The target is a DsrE family protein from an unclassified Candidatus Bathyarchaeota archaeon. Its site is a largely hydrophobic patch where a helix lies beside several strands, with a few charged residues nearby.

Target sequence: MEKNILVIIKSSPVTNLNYYEALRTAAGLWDHMVTVLWIGKGVHGAVDNIDKSLTDRFLTDLPELDIDLFVETESLFSSGFDEEDLIESVELADSYKVLELIGEAEVTLVY

Starting binder, a nanobody: QVQLQESGGGLVQPGGSLRLSCAASGTTFSSMPNGWYRQAPGKERELVASIIGEIIPVYAESVEGRFTISRDNVKNTLYLQMNSLKPEDTAMYYCRDQQEGSWGQGTQVTVSS

The two are predicted to dock like this:
Amino acid sequence: MEKNILVIIKSSPVTNLNYYEALRTAAGLWDHMVTVLWIGKGVHGAVDNIDKSLTDRFLTDLPELDIDLFVETESLFSSGFDEEDLIESVELADSYKVLELIGEAEVTLVY
Amino acid sequence: QVQLQESGGGLVQPGGSLRLSCAASGTTFSSMPNGWYRQAPGKERELVASIIGEIIPVYAESVEGRFTISRDNVKNTLYLQMNSLKPEDTAMYYCRDQQEGSWGQGTQVTVSS
Repeated sequence: MEKNILVIIKSSPVTNLNYYEALRTAAGLWDHMVTVLWIGKGVHGAVDNIDKSLTDRFLTDLPELDIDLFVETESLFSSGFDEEDLIESVELADSYKVLELIGEAEVTLVY
Repeated sequence: QVQLQESGGGLVQPGGSLRLSCAASGTTFSSMPNGWYRQAPGKERELVASIIGEIIPVYAESVEGRFTISRDNVKNTLYLQMNSLKPEDTAMYYCRDQQEGSWGQGTQVTVSS
């Protein structure tokens, strides 16, 4: 049975490989209803100004697998970025959307 | 294993305030989302406030501006400050760390004249 799966990325991609593992895991769960959410220091993975050679394939493939990509708005702005900096397929998630994602998730993975 | 105990509910008039507490024992709150849920009679349980990774509190639209979630990591306690209460807020309130598989008994909040 398909499950609602939320993959939260809160770790900075600069300091560890959790970012890569999170995206690989999301892609591997494509037969479920998967959503990816960047929060906190993880928002650096959602912006289009960092070398992403390890993850570019996943970032291209995930939307084609109907995997939704969100970045939490307050975390993005407090990190010094704005909507113009986002990778094209990533949408902002305000606090209402984030709460919805958490409440609907049957499985949550945190990276 | 975390055991969670809710308290602080009661009967209040519309416009009143209550502060709910959720004491964790056995271990500390995890880095998973934790929050407050409520369930009114005949309705599904809904998440109304959550703290994600000690960073961002988030709220349902129906309670934003009136409810404040907070966590005291020294006391290992999650709080829900509820102001400007409305009859629609009447429900059993539960706290949860998303790693918990079961629900506690909750604390009843009743808003009535």

Numbering runs sequentially along each chain, with no antibody scheme, and residues belong to the binder unless marked as the target's. All structures and outcomes here are computed, not measured.

At the start, Met32 and Pro33 in CDR1 cover target Ile8, Ile102, Thr108 and Val110. Framework Leu47 and CDR2's Ile52 and Val58 meet the target helix. Each design is compared with the parent sequence, the best so far, and its mutations carry forward only if it does better.

Problem: Where does Ser50Leu + Tyr59Trp land relative to the parent sequence?

Solution: Far below it in predicted binding. In CDR2, Ser50 grazes target Leu99 and Ile102, while Tyr59 brushes target Ser95, Tyr96 and Leu99. Enlarging both leaves no reliable binding pose, perhaps because there is little room against the helix.

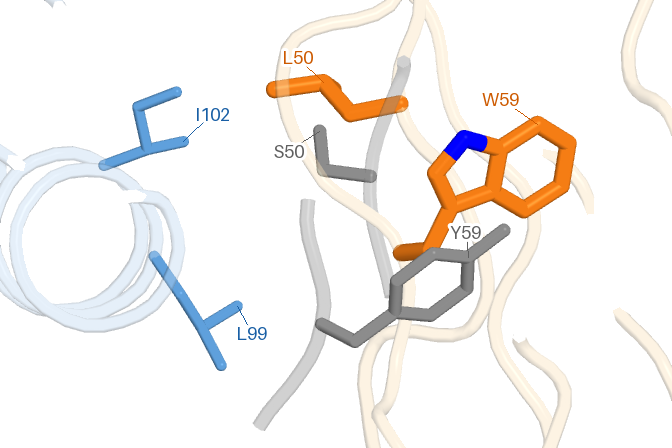
Ser50Leu + Tyr59Trp near target Leu99 and Ile102, with old side chains gray, new ones orange and target residues blue. Dashes in these pictures mark polar contacts in a single prediction; the discussion ignores those that don't recur across predictions.

Problem: What would you expect from Ser31Thr + Ser50Lys + Ile55Val + Tyr59His?

Solution: Expect much weaker binding, with no convincing complex. Ser31 only skims target Lys10, and Ile55 has no lasting contact. Lys50 is a plausible culprit, bringing bulk and charge toward target Leu99 and Ile102, but its effect is not isolated.

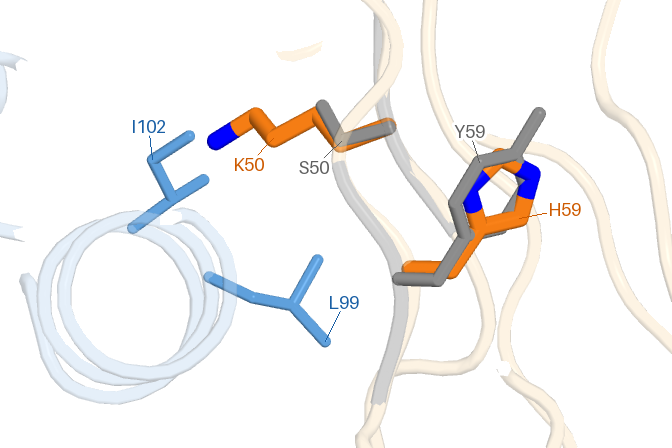
Ser50Lys + Tyr59His, overlaid on the parent pose, beside target Leu99 and Ile102.

Problem: Does Pro33Phe + Ser50Ile bind more tightly than the parent sequence?

Solution: No, predicted binding is far weaker. Pro33 nestles against target Ile8, Ile102 and Thr108, whereas the variant cannot be placed with confidence. Both replacements are hydrophobic like the site, so shape may be the trouble.

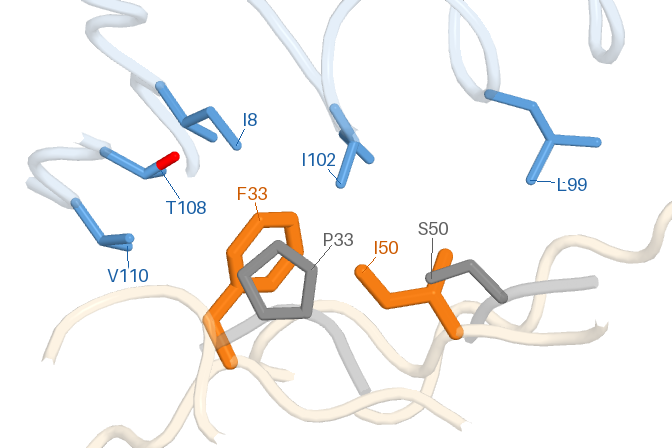
Pro33Phe + Ser50Ile with target Ile8, Leu99, Ile102 and Thr108.

Problem: With Ser50Lys + Tyr59Ile, would the binder hold on more firmly?

Solution: No, much less firmly in the prediction. Light contacts with the target helix give way to an uncertain pose. Lys50 has now fared badly with different partners, which adds to the suspicion against it.

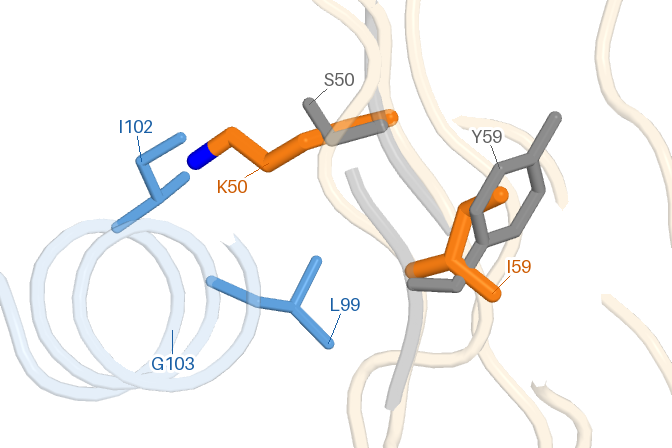
Ser50Lys + Tyr59Ile, overlaid on the parent pose, near target Leu99, Ile102 and Gly103.

Problem: Would Ile52Leu + Pro57Arg disrupt binding?

Solution: No, it enhances predicted binding, and both mutations are kept. Leu52 retains isoleucine's contacts with target Ile39 and Ile102 and adds target Val98, so its different branching may fit this greasy surface better. Position 57 makes no stable contact before or after, though replacing proline could affect the loop.

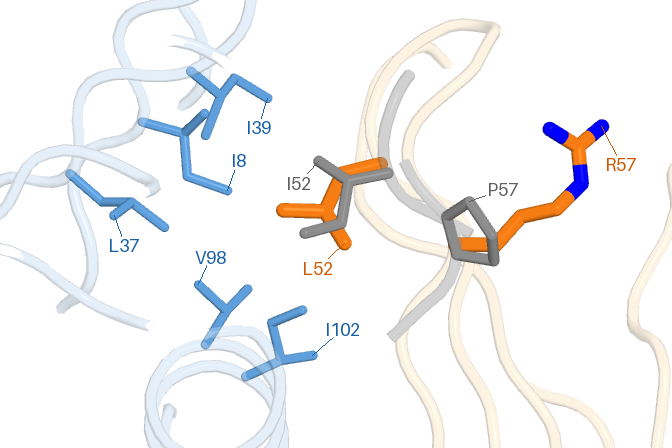
Ile52Leu + Pro57Arg with target Ile39, Val98 and Ile102.

Problem: Where does Ser50Phe + Leu52Ile land against the new parent sequence?

Solution: Far below it, as modelled. Phe50 presses on target Ile102, which serine only grazed, but the binder shifts. Ile52 keeps target Ile39 while trading target Val98 and Ile102 for Ile8 and Lys10. Met32 loses target Val110, and Pro33 loses target Ile8 and Thr108. A local gain seems to cost CDR1 much of its grip.

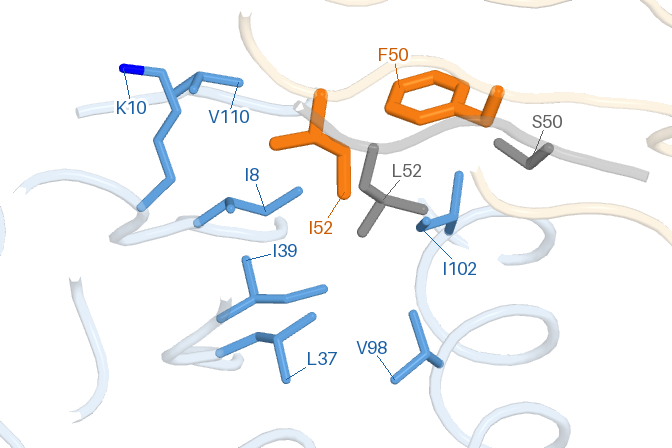
Ser50Phe + Leu52Ile with target Ile8, Lys10, Ile39 and Ile102.

Problem: What should we expect from Ser31Asn + Met32Asn + Ile56Leu + Gln98Phe?

Solution: Expect much weaker binding, without a dependable pose. In the parent, Met32 lies on target Thr108 and Val110, Ile56 meets target Ile39, and Ser31 makes only glancing contact. Gln98 in CDR3 hydrogen-bonds to target Thr108 and the backbone of target Ile102. Phenylalanine's side chain cannot make those bonds, and Asn32 is shorter and more polar than methionine, so either could contribute.

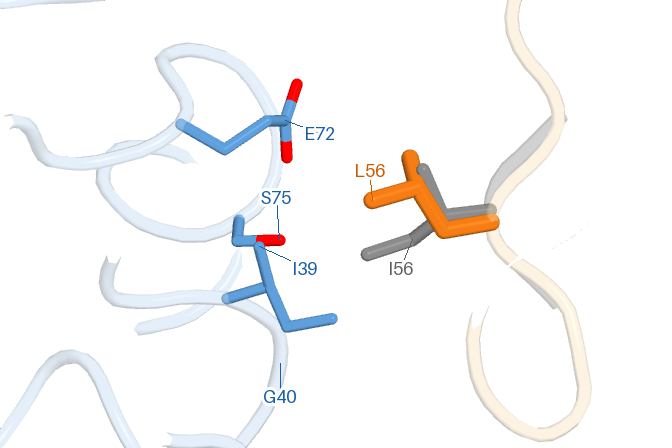
Ile56Leu near target Ile39, Gly40, Glu72 and Ser75.

Problem: Does Leu52Lys + Ile56Leu tighten binding?

Solution: No, computed binding is far weaker, and no clear pose emerges. Both original residues touch target Ile39, and Leu52 also reaches target Val98 and Ile102. Burying lysine's charge among these hydrocarbons is probably costly, though Leu56 may share the blame.

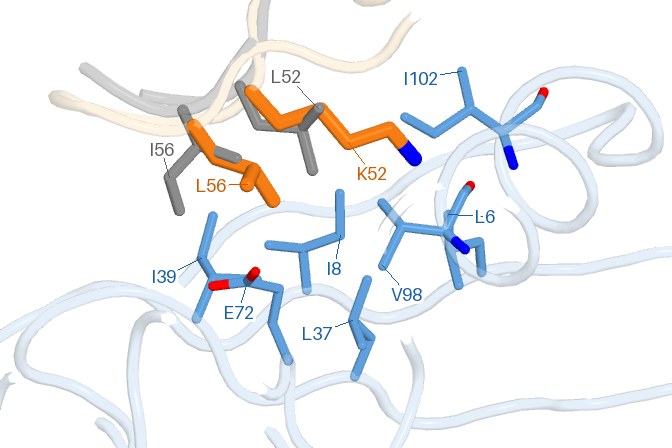
Leu52Lys + Ile56Leu, overlaid on the parent pose, with target Ile39, Val98 and Ile102.

Problem: Given Pro33Leu + Ile55Asp + Val58Tyr + Tyr59Phe, would the binder hold on more firmly?

Solution: Yes, it is predicted to, and all four mutations carry forward. Tyr58 keeps valine's contacts with target Ser95, Val98 and Leu99, extends to target Ile39 and Ile102, and hydrogen-bonds to target Glu72. A ring tipped with a hydroxyl suits a hydrophobic patch with an acidic edge.

Leu33 holds target Ile102 and Thr108 but lets go of target Ile8. Asp55 stays off the interface, and Phe59 still just brushes the helix. Elsewhere, Leu52 trades target Ile102 for Lys10, Gln99 gains target Val110, and Gln98 loses its bond to target Thr108. Tyr58 is an appealing explanation, but the credit belongs to the set.

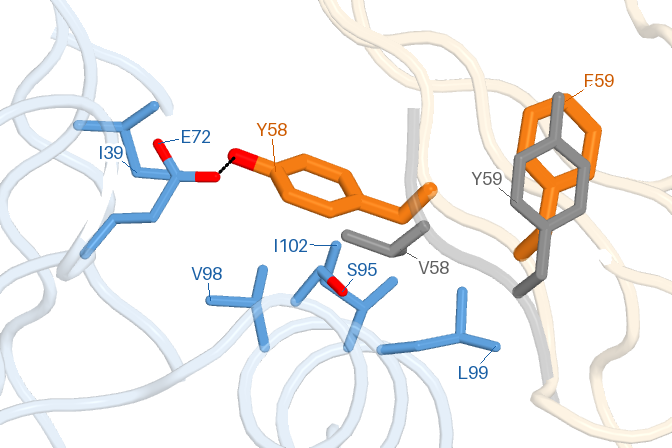
Val58Tyr + Tyr59Phe with target Ile39, Glu72, Ser95, Val98 and Leu99.

Problem: Would Leu33Gln + Leu52Tyr disrupt binding?

Solution: Yes, predicted binding falls sharply, with no trustworthy pose. Leu33 rests on target Ile102 and Thr108, and Leu52 on target Lys10, Ile39 and Val110. A polar amide at the first spot and a bulky ring at the second could each spoil the packing.

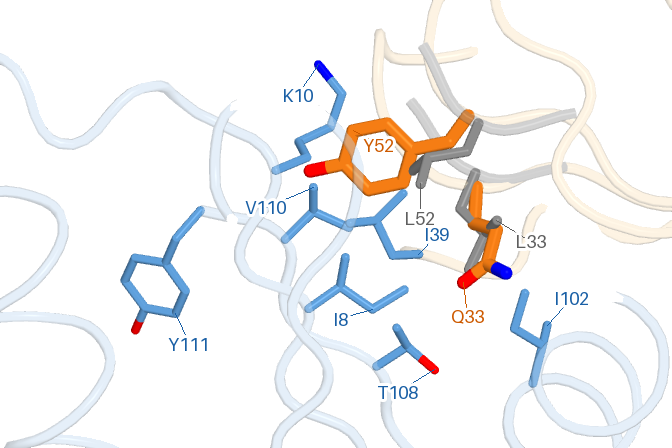
Leu33Gln + Leu52Tyr, overlaid on the parent pose, with target Lys10, Ile39, Ile102 and Thr108.

Problem: Where does Tyr58Val + Gln98Leu land relative to the parent sequence?

Solution: Far below it in the prediction. Val58 still touches target Ser95, Val98 and Leu99, but loses target Ile39, Ile102 and the bond to target Glu72. Leu98 settles against target Ile102, which glutamine only skimmed. Leu33 swaps target Ile102 for Ile8, and Leu52 swaps target Lys10 for Ile102. This supports a role for tyrosine's reach, without separating it from the change at 98.

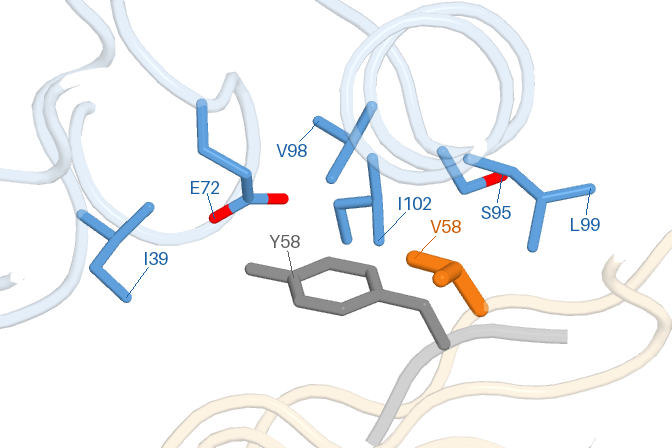
Tyr58Val with target Ile39, Glu72, Ser95, Val98 and Leu99.

Problem: What would you expect from Leu33Arg + Gln99Trp?

Solution: Expect far weaker binding, as the binder finds no settled position. Arginine brings a charge where leucine met target Ile102 and Thr108, and tryptophan may be too large for Gln99's place against target Val110.

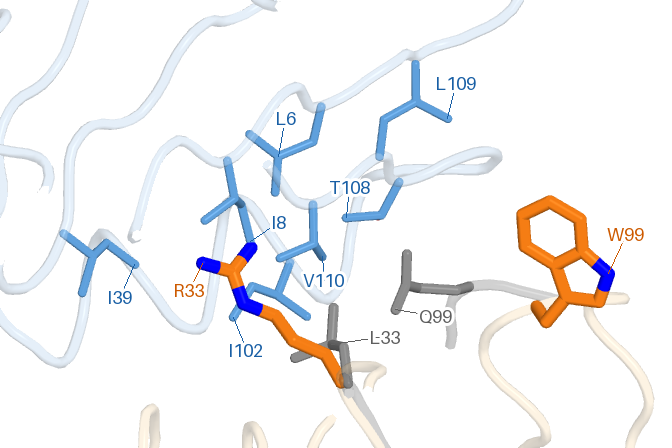
Leu33Arg + Gln99Trp, overlaid on the parent pose, with target Ile102, Thr108 and Val110.

Problem: Does Ser30Glu + Gln98Asn bind more tightly than the parent sequence?

Solution: Yes, modelled binding is tighter, and both mutations stay. Position 30 has no persistent contact either way, and Asn98, like glutamine, only grazes target Ile102 and Thr108. The gain appears at Arg96 in CDR3, which now hydrogen-bonds to the backbone of target Ala105 and Glu106. The loop may settle differently, since the mutated residues' own contacts do not explain the result.

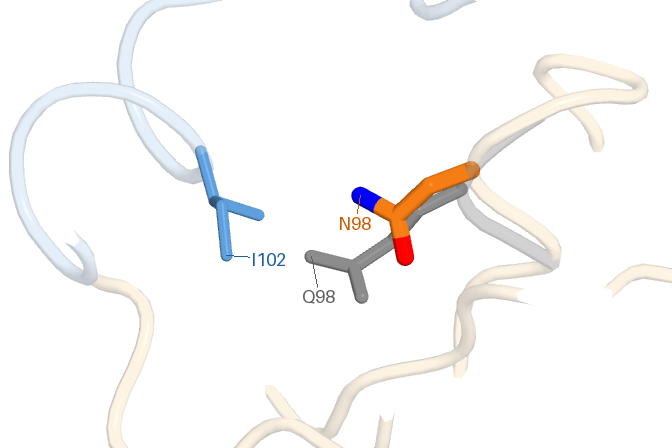
Gln98Asn beside target Ile102.

Problem: With Met32Asp + Ser50Lys + Phe59Met + Asn98His, would the grip be firmer?

Solution: No, it is predicted to be much looser, with no credible pose. Met32 lies against target Lys10 and Val110, and although aspartate might pair with the lysine, it gives up hydrophobic surface. Lys50 may again crowd the helix. Phe59 and Asn98 had only faint contacts to lose.

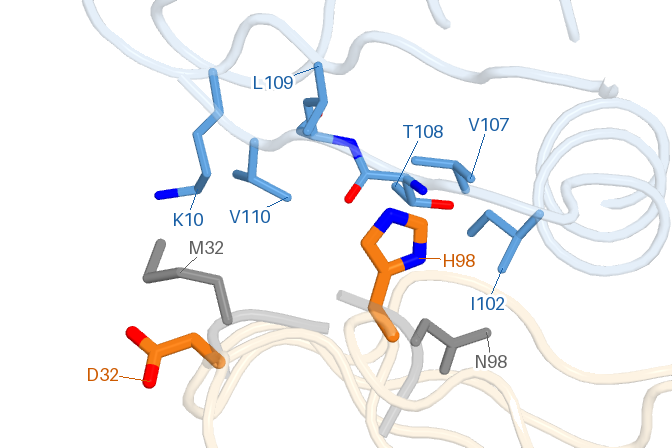
Met32Asp + Asn98His, overlaid on the parent pose, with target Lys10, Ile102, Thr108 and Val110.

Problem: Would Ser50Arg + Tyr58Leu disrupt binding?

Solution: Yes, severely in the prediction, which leaves the binder's placement unresolved. Leucine cannot reproduce tyrosine's hydrogen bond to target Glu72, and arginine puts a long, charged chain where serine sat beside target Leu99 and Ile102.

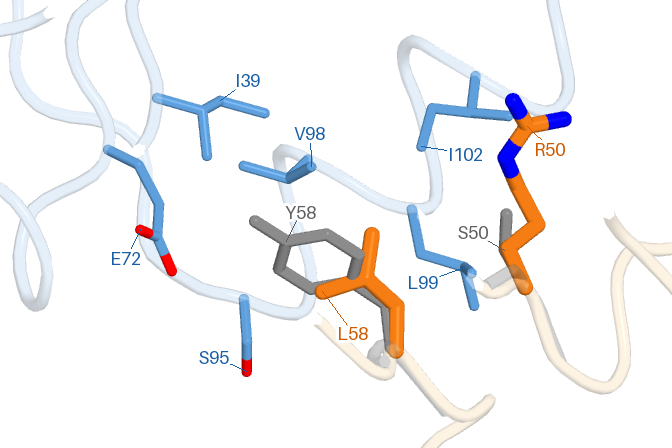
Ser50Arg + Tyr58Leu, overlaid on the parent pose, with target Glu72, Leu99 and Ile102.

Problem: Where does Leu33Ala + Tyr58Met + Asn98Ile + Gln99Leu land?

Solution: Far below the parent sequence in computed binding, with no well-defined complex. Alanine offers target Ile102 and Thr108 less surface, and methionine has no hydroxyl for target Glu72. CDR3 also loses its amides near target Thr108 and Val110. Any of these could matter.

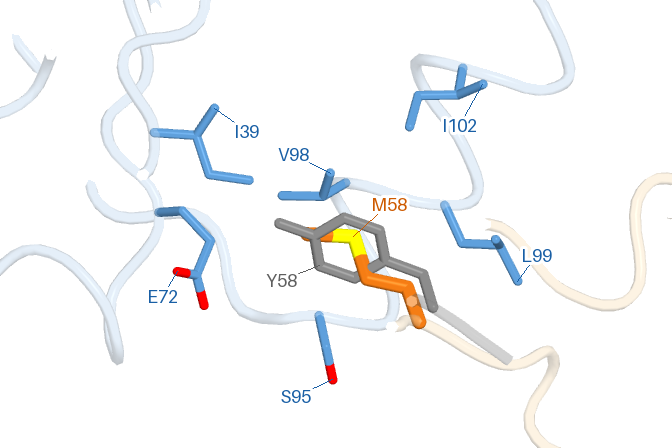
Tyr58Met with target Ile39, Glu72, Ser95, Val98 and Leu99.

The best design overall is Ser30Glu + Pro33Leu + Ile52Leu + Ile55Asp + Pro57Arg + Val58Tyr + Tyr59Phe + Gln98Asn. It has a confidently modelled interface and is predicted to bind far better than the start.

Final sequence: QVQLQESGGGLVQPGGSLRLSCAASGTTFESMLNGWYRQAPGKERELVASILGEDIRYFAESVEGRFTISRDNVKNTLYLQMNSLKPEDTAMYYCRDNQEGSWGQGTQVTVSS

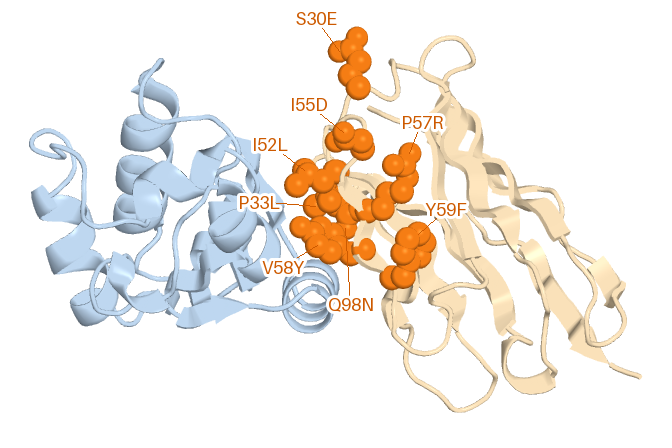
The final complex, with the target pale blue, the binder pale orange and side chains that differ from the start as orange spheres.

For this target, the predictions favor medium-sized hydrophobic side chains across the patch: Met32 on target Lys10 and Val110, Leu33 on target Ile102 and Thr108, Leu47 on the helix, and Leu52 and Ile56 around target Ile39. At 58 they favor tyrosine, which both covers the helix and bonds to target Glu72. Polar residues complete the interface, with Glu64 bonding to target Tyr96, Arg96 to the target backbone, and Gln99 resting on target Val110.

They also favor keeping serine at 50, since every larger replacement, oily or charged, came with a steep decline. They argue against charge at 32, 33 or 52, aromatic rings at 33 or 52, and giving up Tyr58. Because no mutation was tried alone, each of these preferences is an inference from combinations.